# Designing a nanobody against a surface-adhesin protein E-like protein

The target was a surface-adhesin protein E-like domain-containing protein from a Burkholderiaceae bacterium.

Target sequence: MTKFLLLPVFAFSITSNATSWVRVAEDNIQTLYVDKDRLVKREKEVVYWTLINYKNNNISSVIKYKTVCGERKKIQLYFSYYNEPMGRGRIVSQDNWEKSYIPKPGSAKHKVMKFVCQQTE

Starting nanobody, numbered sequentially rather than by an antibody scheme: QVQLQESGGGLVQAGGSLRLSCAGSGRTSDIDEVAWFRQAPGKEREFVSSILIEANLLVYRDSVKGRFTIARDNAANAVYLQMNSLKPEDTAVYYCAAVVESEARTYWGQGTQVTVSS

Backbone model:
């Protein structure tokens, strides 16, 4: 009598190739994307994922946000930093530490916030 | 606006250590990232290390990992680069850079010379 322990093989691709990154903003230091496939609105709240490619050091970040549309504040819910652009390579830092921001008007992050609020209207 | 001043460069024998300092003045509260770059004669400026302040994320060029350490001192309004096990190929002018995301701008210091003799 041999019981096989079935380890769940989650070969559900660790690759993020099914992700639909849409470029939303760019400035002298960064290019910002939003994942249209992971954008969720409930009432006035929008939960969304962003990707930033950093021009100076060839790394990227993938960040989960919550924004209440009509408010100037957005809340970082999770971040990860990758050692390659476009969320490729390996994670070099990650945390689920919540932090709120108020993006300055006209900034790349403010443009992203406007974009996600417009996409769900 | 942000002004940056590097210090701590000099001449050191291979295997030695130096500590570079990047002191900031002006509107330093808006800084999102402080980075070190270097440029050897006849070469392009290359990334060395950075600290992303909010994430407290330390990033290193592969060739300096384990030898260089970047650290922030809030009380001194400064960022340091501790350089250990120095090699002749580390010889360069080292530049501090401050990234201000809200301005989409990078501010640069004047540079400090590091010379590693064999």
């Amino acid at each position: 009598m041999t019981k096989f322990l079935l380890l769940p093989v989650f070969a559900f691709s660790i690759t993020s190739n099914a992700t639909s990154w849409v470029r939303v903003a760019e400035d002298n230091i960064q290019t910002l994307y939003v994942d249209k496939d992971r954008l969720v609105k409930r009432e006035k709240e929008v939960v969304y994922w962003t990707l930033i490619n950093y021009k100076n050091n060839n790394i990227s970040s993938v960040i989960k946000y919550k924004t209440v549309c009509g408010e100037r504040k957005k809340i970082q819910l999770y971040f990860s930093y990758y050692n390659e652009p476009m969320g490729r390579g390996r994670i070099v830092s990650q945390d689920n530490w919540e932090k709120s921001y108020i993006p300055k008007p006209g900034s790349a992050k403010h443009k992203v916030m406007k974009f996600v609020c417009q996409q769900t209207e | 606006q942000v002004q940056l001043q590097e210090s701590g460069g000099g001449l050191v024998q291979a295997g030695g250590s130096l500590r570079l300092s990047c002191a900031g003045s002006g509107r330093t509260s808006d800084i999102d990232e402080v980075a070190w770059f270097r440029q050897a004669p006849g070469k392009e400026r290359e990334f060395v290390s950075s600290i992303l302040i909010e994430a407290n994320l330390l990033v290193y060029r592969d060739s300096v990992k384990g030898r260089f350490t970047i650290a922030r001192d809030n009380a001194a309004n400064a960022v340091y680069l501790q350089m250990n096990s120095l090699k002749p190929e580390d010889t360069a002018v080292y530049y501090c850079a401050a990234v201000v995301e809200s301005e989409a701008r990078t501010y640069w210091g004047q540079g400090t010379q590091v010379t590693v003799s064999s």

The structures and binding changes described here were predicted by computation, not observed in experiments.

1. The first replacement was E101R in the binder's CDR3, where Glu101 lay against target Ile29 and formed a salt bridge with target Lys109. The variant was predicted to bind more tightly and became the parent, the best design so far and the base for further replacements. The pose shifted: Arg101 rested on target Ile29 and Tyr54 and hydrogen-bonded to Tyr81, while binder Leu52 reached target Ile59 and binder Glu54 bonded to target Gln76. Arginine's long stem and hydrogen-donating tip probably suited the tyrosines well enough to outweigh the lost salt bridge.

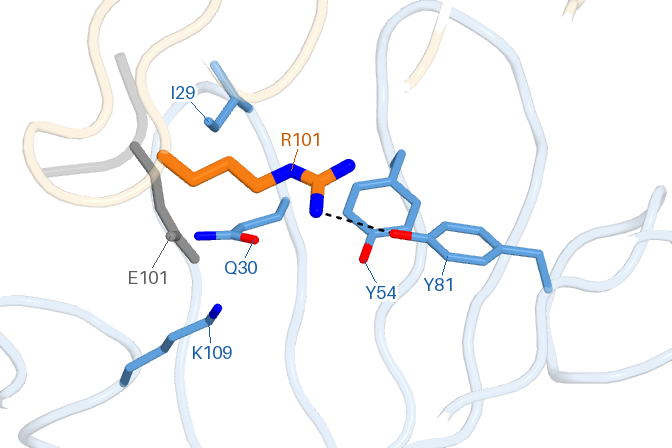
E101R, with the old side chain gray, the new one orange, and target Ile29, Gln30, Tyr54, Tyr81 and Lys109 blue. Dashes in these pictures mark polar contacts in a single prediction; the discussion ignores those that don't recur across predictions.

2. Next came T106S, at a CDR3 threonine that only grazed target Ile29. This was predicted to impair binding, so the parent stayed. Serine grazed the same residue, but binder Arg101 lost its hydrogen bond to target Tyr81. Threonine's methyl group may have helped hold the loop in shape.

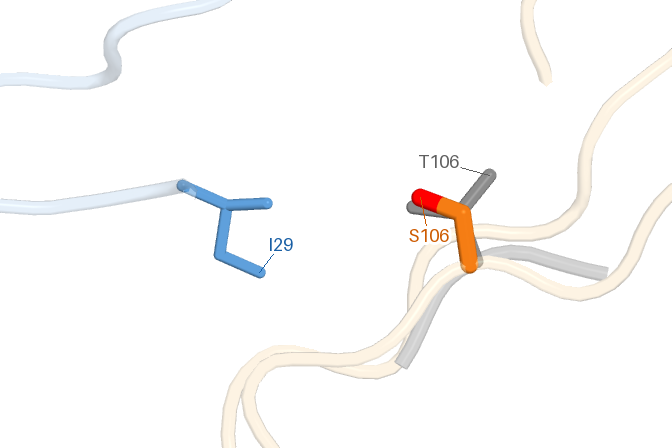
T106S beside target Ile29.

3. This round combined S50T+L52A+E54G in CDR2. Ser50 had brushed target Asn57, Leu52 had sat against target Ile59 and Tyr81, and Glu54 had bonded to target Gln76. The variant was predicted to bind far more weakly and was dropped. It could not be placed reliably on the target. Trimming two contacting side chains was a plausible cause, though no single replacement could be blamed.

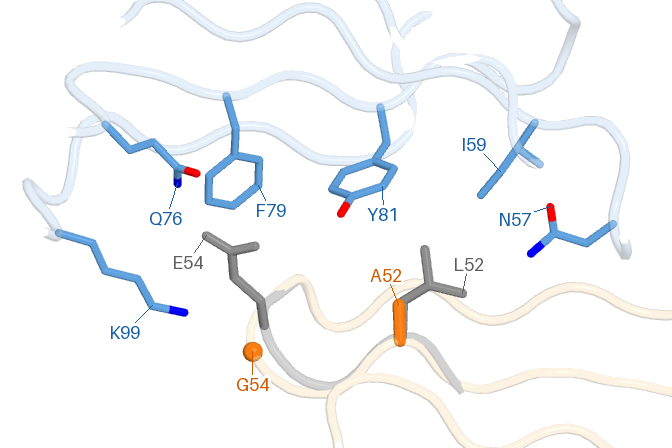
E54G and L52A laid onto the parent's pose, near target Asn57, Ile59, Gln76 and Tyr81.

4. Back in CDR3, the replacements were E103L+A104G+T106Q. Glu103 and Thr106 had lightly touched target Lys104 and Ile29, respectively, while Ala104 had met target Asp27 and made a backbone hydrogen bond to Asn28. Predicted binding improved, and this became the parent. Leu103 now leaned on target Lys104, and Gln106 lay against target Ile29 and bonded to Asn56, although Gly104 kept only faint contacts. Elsewhere, binder Phe47 reached target Asn56, binder Ser50 bonded to target Asn57, and binder Glu54 left target Gln76 for Lys99. The gains apparently outweighed the losses, but the credit belonged to the set.

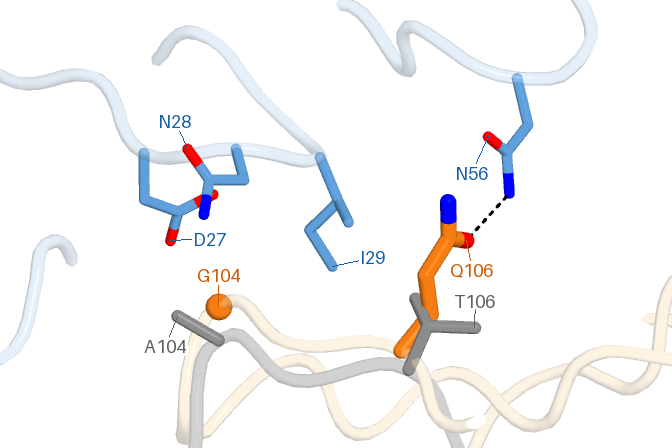
A104G and T106Q with target Asp27, Asn28, Ile29 and Asn56.

5. S50G removed the binder hydroxyl that now bonded to target Asn57. The prediction was much weaker binding, and the parent stood. Gly50 made no lasting contact, and binder Val99 came away from target Ile29. Losing the bond, perhaps along with some backbone stiffness, seemed to loosen the interface beyond CDR2.

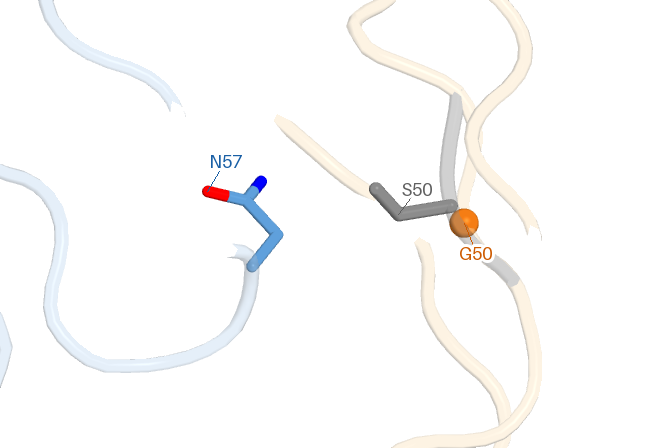
S50G next to target Asn57.

6. L57D+S102R+L103F spanned two binder loops. Leu57 had rested on target Tyr81 and Val92, Ser102 had skimmed target Ser107, and Leu103 had contacted target Lys104. Together they were predicted to impair binding severely and were discarded. No dependable pose emerged. A carboxylate on a hydrophobic patch could have been costly, as could the added bulk in CDR3.

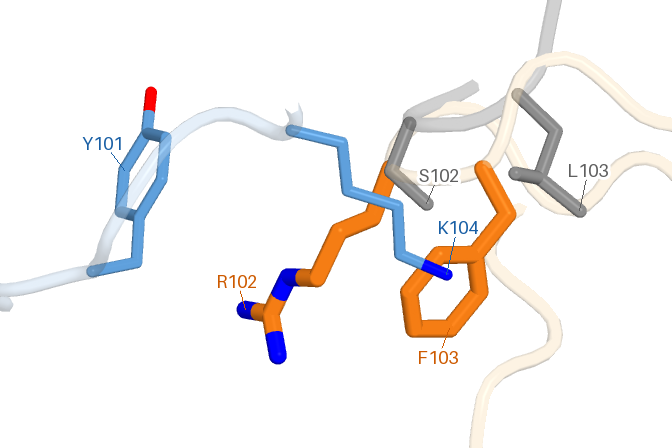
S102R and L103F superimposed on the parent's pose, with target Tyr101 and Lys104.

7. E33K reversed a charge in CDR1, where Glu33 had only marginal contact with target Asn56 and Asn57. The variant was predicted to bind much more weakly and was set aside. Without a trustworthy pose, the contacts could not show whether lysine was unwelcome or glutamate was missed.

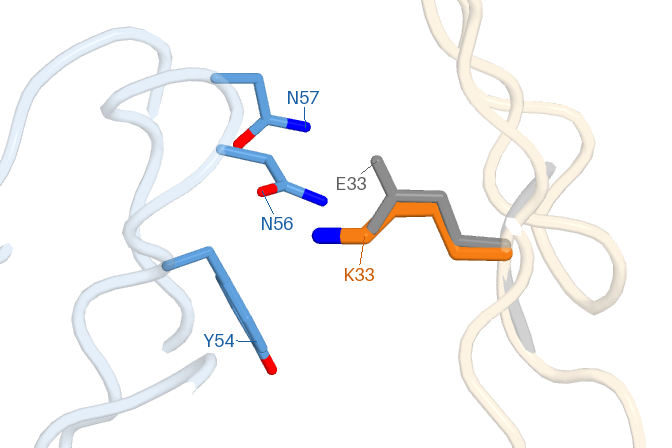
E33K laid onto the parent's pose, near target Tyr54, Asn56 and Asn57.

8. E33I put a hydrophobic side chain in place of that same glutamate beside the target's two asparagines. It too was predicted to impair binding greatly, and Glu33 stayed. Again the pose was uncertain. Since both a positive and a neutral replacement fared badly, glutamate itself probably supplied something, perhaps a polar partner for the nearby amides.

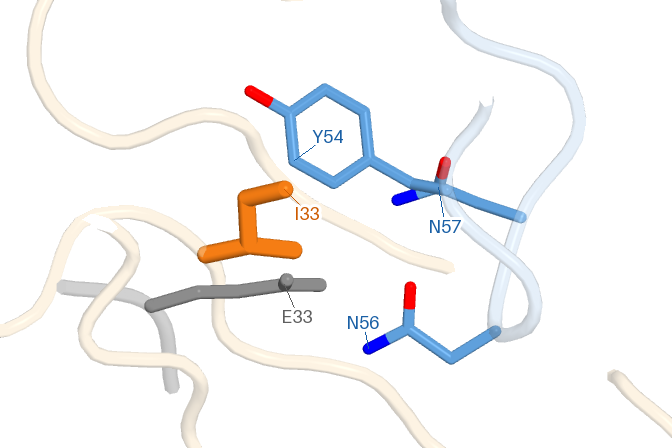
E33I with target Tyr54, Asn56 and Asn57.

9. The next round tried S50K+E54L+R101S. In the parent, Ser50 bonded to target Asn57 and Glu54 formed a salt bridge with target Lys99. Binder Arg101 lay on target Ile29 and Tyr54, with hydrogen bonds to Tyr54 and Tyr81 and a backbone bond to Gln30. Predicted binding fell sharply, leaving the parent in place. The variant had no reliable pose, plausibly because several polar attachments were disturbed at once.

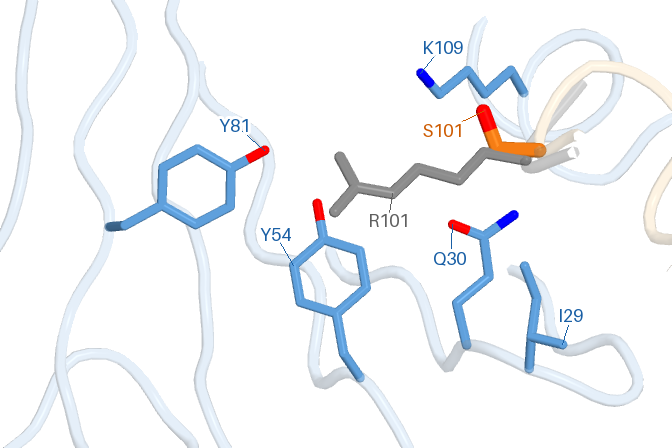
R101S overlaid on the parent's pose, among target Ile29, Gln30, Tyr54 and Tyr81.

10. S50K was then tested alone, replacing the serine that bonded to target Asn57. By itself it was predicted to impair binding heavily, and it was not kept. No convincing pose was found. Taken with the glycine result, this suggested that the position needed a small hydrogen-bonding group: glycine offered none, and lysine was probably too long.

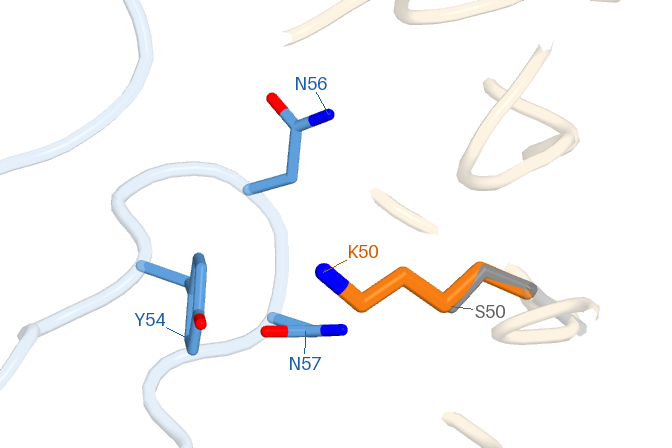
S50K placed on the parent's pose, beside target Tyr54, Asn56 and Asn57.

11. R101K exchanged one positive side chain for another at the binder position touching target Ile29, Gln30, Tyr54 and Tyr81. The lysine variant was predicted to bind far more weakly, so arginine remained. Lys101 kept most of the contacts but lacked the hydrogen bond to target Tyr54, and binder Glu54 no longer lay against target Lys99. Charge alone seemed insufficient, and arginine's flat tip, with its several hydrogen donors, likely fitted the tyrosines better.

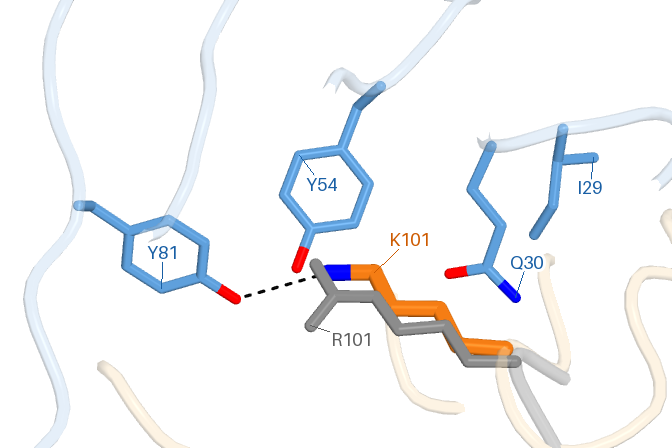
R101K among target Ile29, Gln30, Tyr54 and Tyr81.

12. V99S+R101H+G104N altered that arginine together with binder Val99, which rested on target Ile29, and binder Gly104, which skirted target Asp27, Asn28 and Ile29. Much weaker binding was predicted, and the set was rejected. With no secure pose, the cause stayed open: less hydrophobic cover, shorter reach and lost glycine flexibility were all candidates.

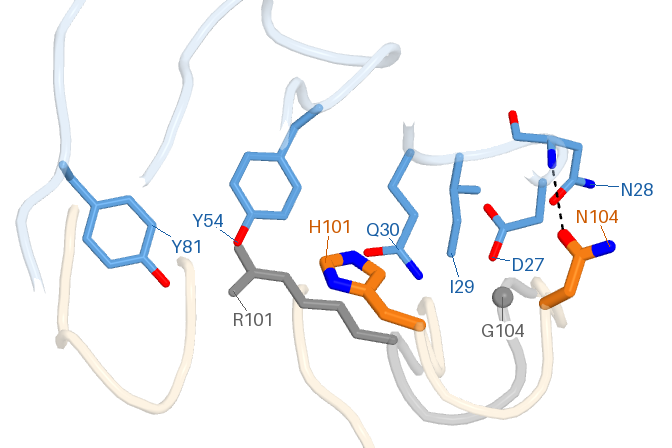
R101H and G104N with target Asp27, Asn28, Ile29, Tyr54 and Tyr81.

13. S102L enlarged a CDR3 serine that scarcely reached target Ser107. The variant was predicted to bind more weakly than the parent, which was retained. Leu102 did settle against target Pro103, so the contacts did not explain the decline. An added contact was no guarantee of a better design.

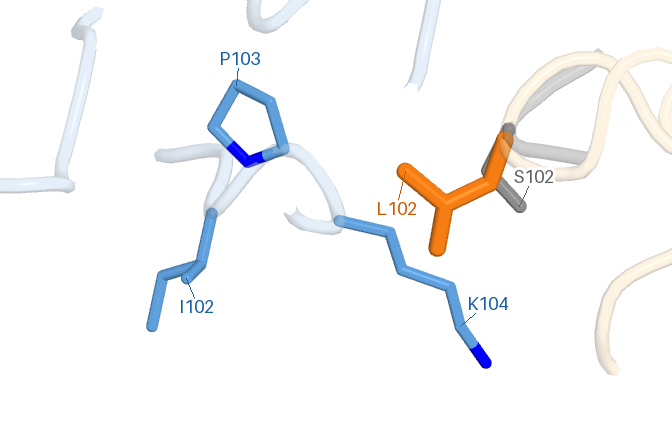
S102L near target Ile102, Pro103 and Lys104.

14. L57M+L103D+G104K followed. Binder Leu57 had covered target Tyr81 and Val92, binder Leu103 had met target Lys104, and binder Gly104 had hovered by target Asp27, Asn28 and Ile29. The combination was predicted to impair binding strongly and went no further. Its pose was unresolved. Although both new charges might have found opposite charges nearby, lost leucine packing or crowding at the glycine may have mattered more.

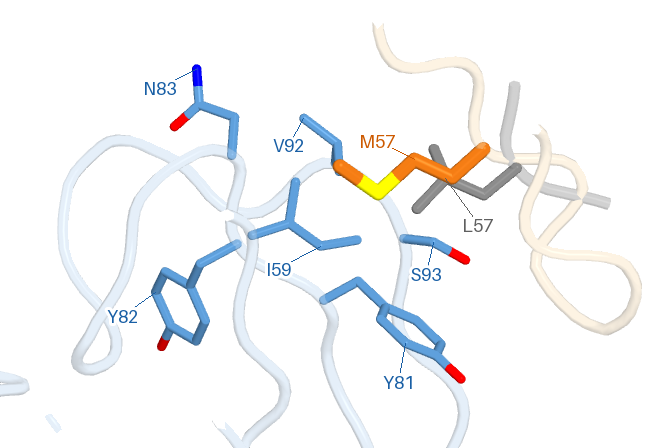
L57M with target Ile59, Tyr81, Val92 and their neighbours.

15. R105L replaced a CDR3 arginine that made only glancing contact with target Ile29. Binding was predicted to be far weaker, and Arg105 was kept. Leucine touched that residue just as lightly, but the pose moved. Binder Phe47 left target Asn56, and binder Ser50 and Arg101 lost their bonds to target Asn57 and Tyr81, respectively. Arg105 probably supported the interface indirectly, perhaps by shaping its loop.

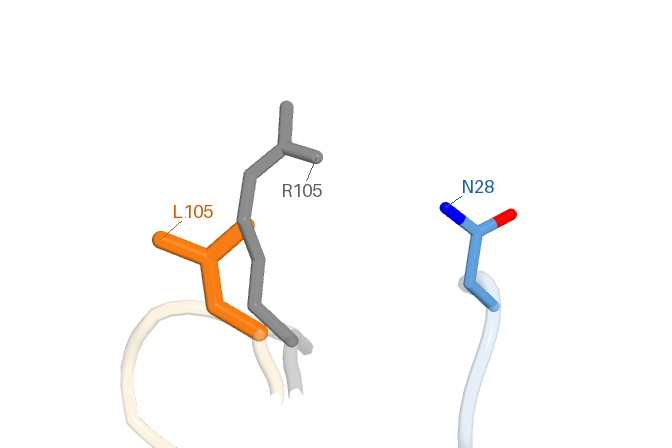
R105L near target Asn28.

16. G104T put a branched side chain on the binder glycine at the edge of target Asp27, Asn28 and Ile29. This variant was predicted to bind much more weakly and was abandoned. Thr104 pressed against target Asp27. Binder Arg101 now rested on target Gln30 but lost its bonds to Gln30 and Tyr81, and binder Phe47 parted from target Asn56. Threonine seemed to gain a local contact by displacing more valuable ones.

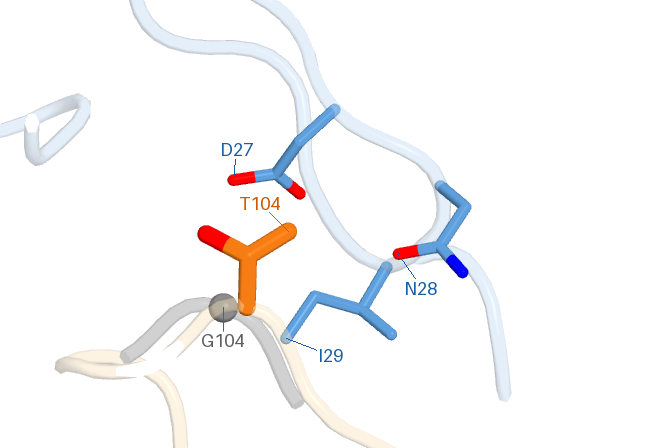
G104T beside target Asp27, Asn28 and Ile29.

17. E54D shortened by one carbon the CDR2 glutamate that lay against target Lys99 in a salt bridge. The replacement was predicted to improve binding and was carried forward. Asp54 instead contacted and hydrogen-bonded to target Tyr81, and binder Glu33 gained a bond to target Asn56. The shorter side chain probably placed its carboxylate well for the tyrosine, which may have been worth more than pairing with a flexible lysine.

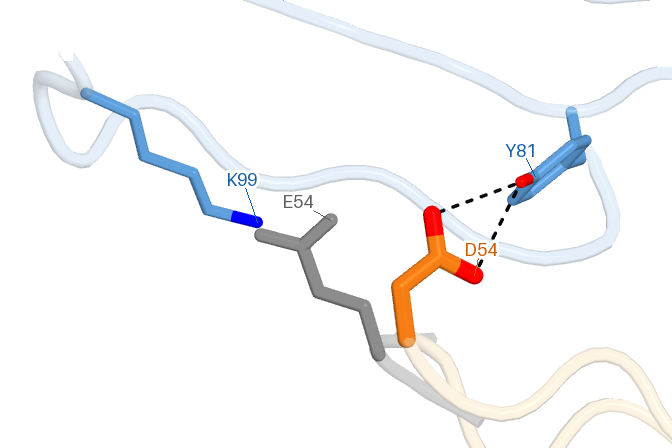
E54D with target Tyr81 and Lys99.

The best design overall came from round 17. It carried E54D+E101R+E103L+A104G+T106Q and was predicted to bind far more tightly than the starting nanobody, with a confidently modelled interface.

Final sequence: QVQLQESGGGLVQAGGSLRLSCAGSGRTSDIDEVAWFRQAPGKEREFVSSILIDANLLVYRDSVKGRFTIARDNAANAVYLQMNSLKPEDTAVYYCAAVVRSLGRQYWGQGTQVTVSS

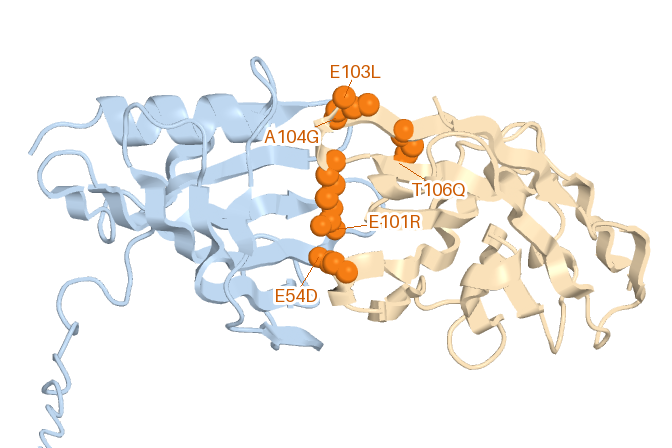
The whole final complex, with the target pale blue, the binder pale orange, and side chains that differ from the start as orange spheres.

So what did this target want from a binder? The predictions favored covering three patches. Around target Tyr81, Ile59 and Val92, they favored hydrophobic CDR2 residues (Leu52, Ala55, Leu57 and Val59) and a short acid, Asp54, bonding to the tyrosine. At target Asn56 and Asn57, they favored hydrogen bonds from binder Glu33, Gln106 and the small Ser50, flanked by framework Phe37 and Phe47. Around target Ile29, they favored packing by binder Val99, Gln106 and Arg101, with the arginine also reaching target Gln30, Tyr54 and Tyr81. Binder Leu103 added packing against target Lys104. Several of these residues were never varied alone, so the firmest evidence concerned Glu33, Ser50, Asp54 and Arg101.

The predictions disfavored lysine at binder positions 33, 50 and 101, stripping the side chain from Ser50, and adding bulk at Ser102 or Gly104. They also argued against treating lightly contacting binder residues, such as Glu33 and Arg105, as free to change. Salt bridges, by contrast, were dispensable in the two single replacements that improved predicted binding, each of which gave one up and made a hydrogen bond to target Tyr81.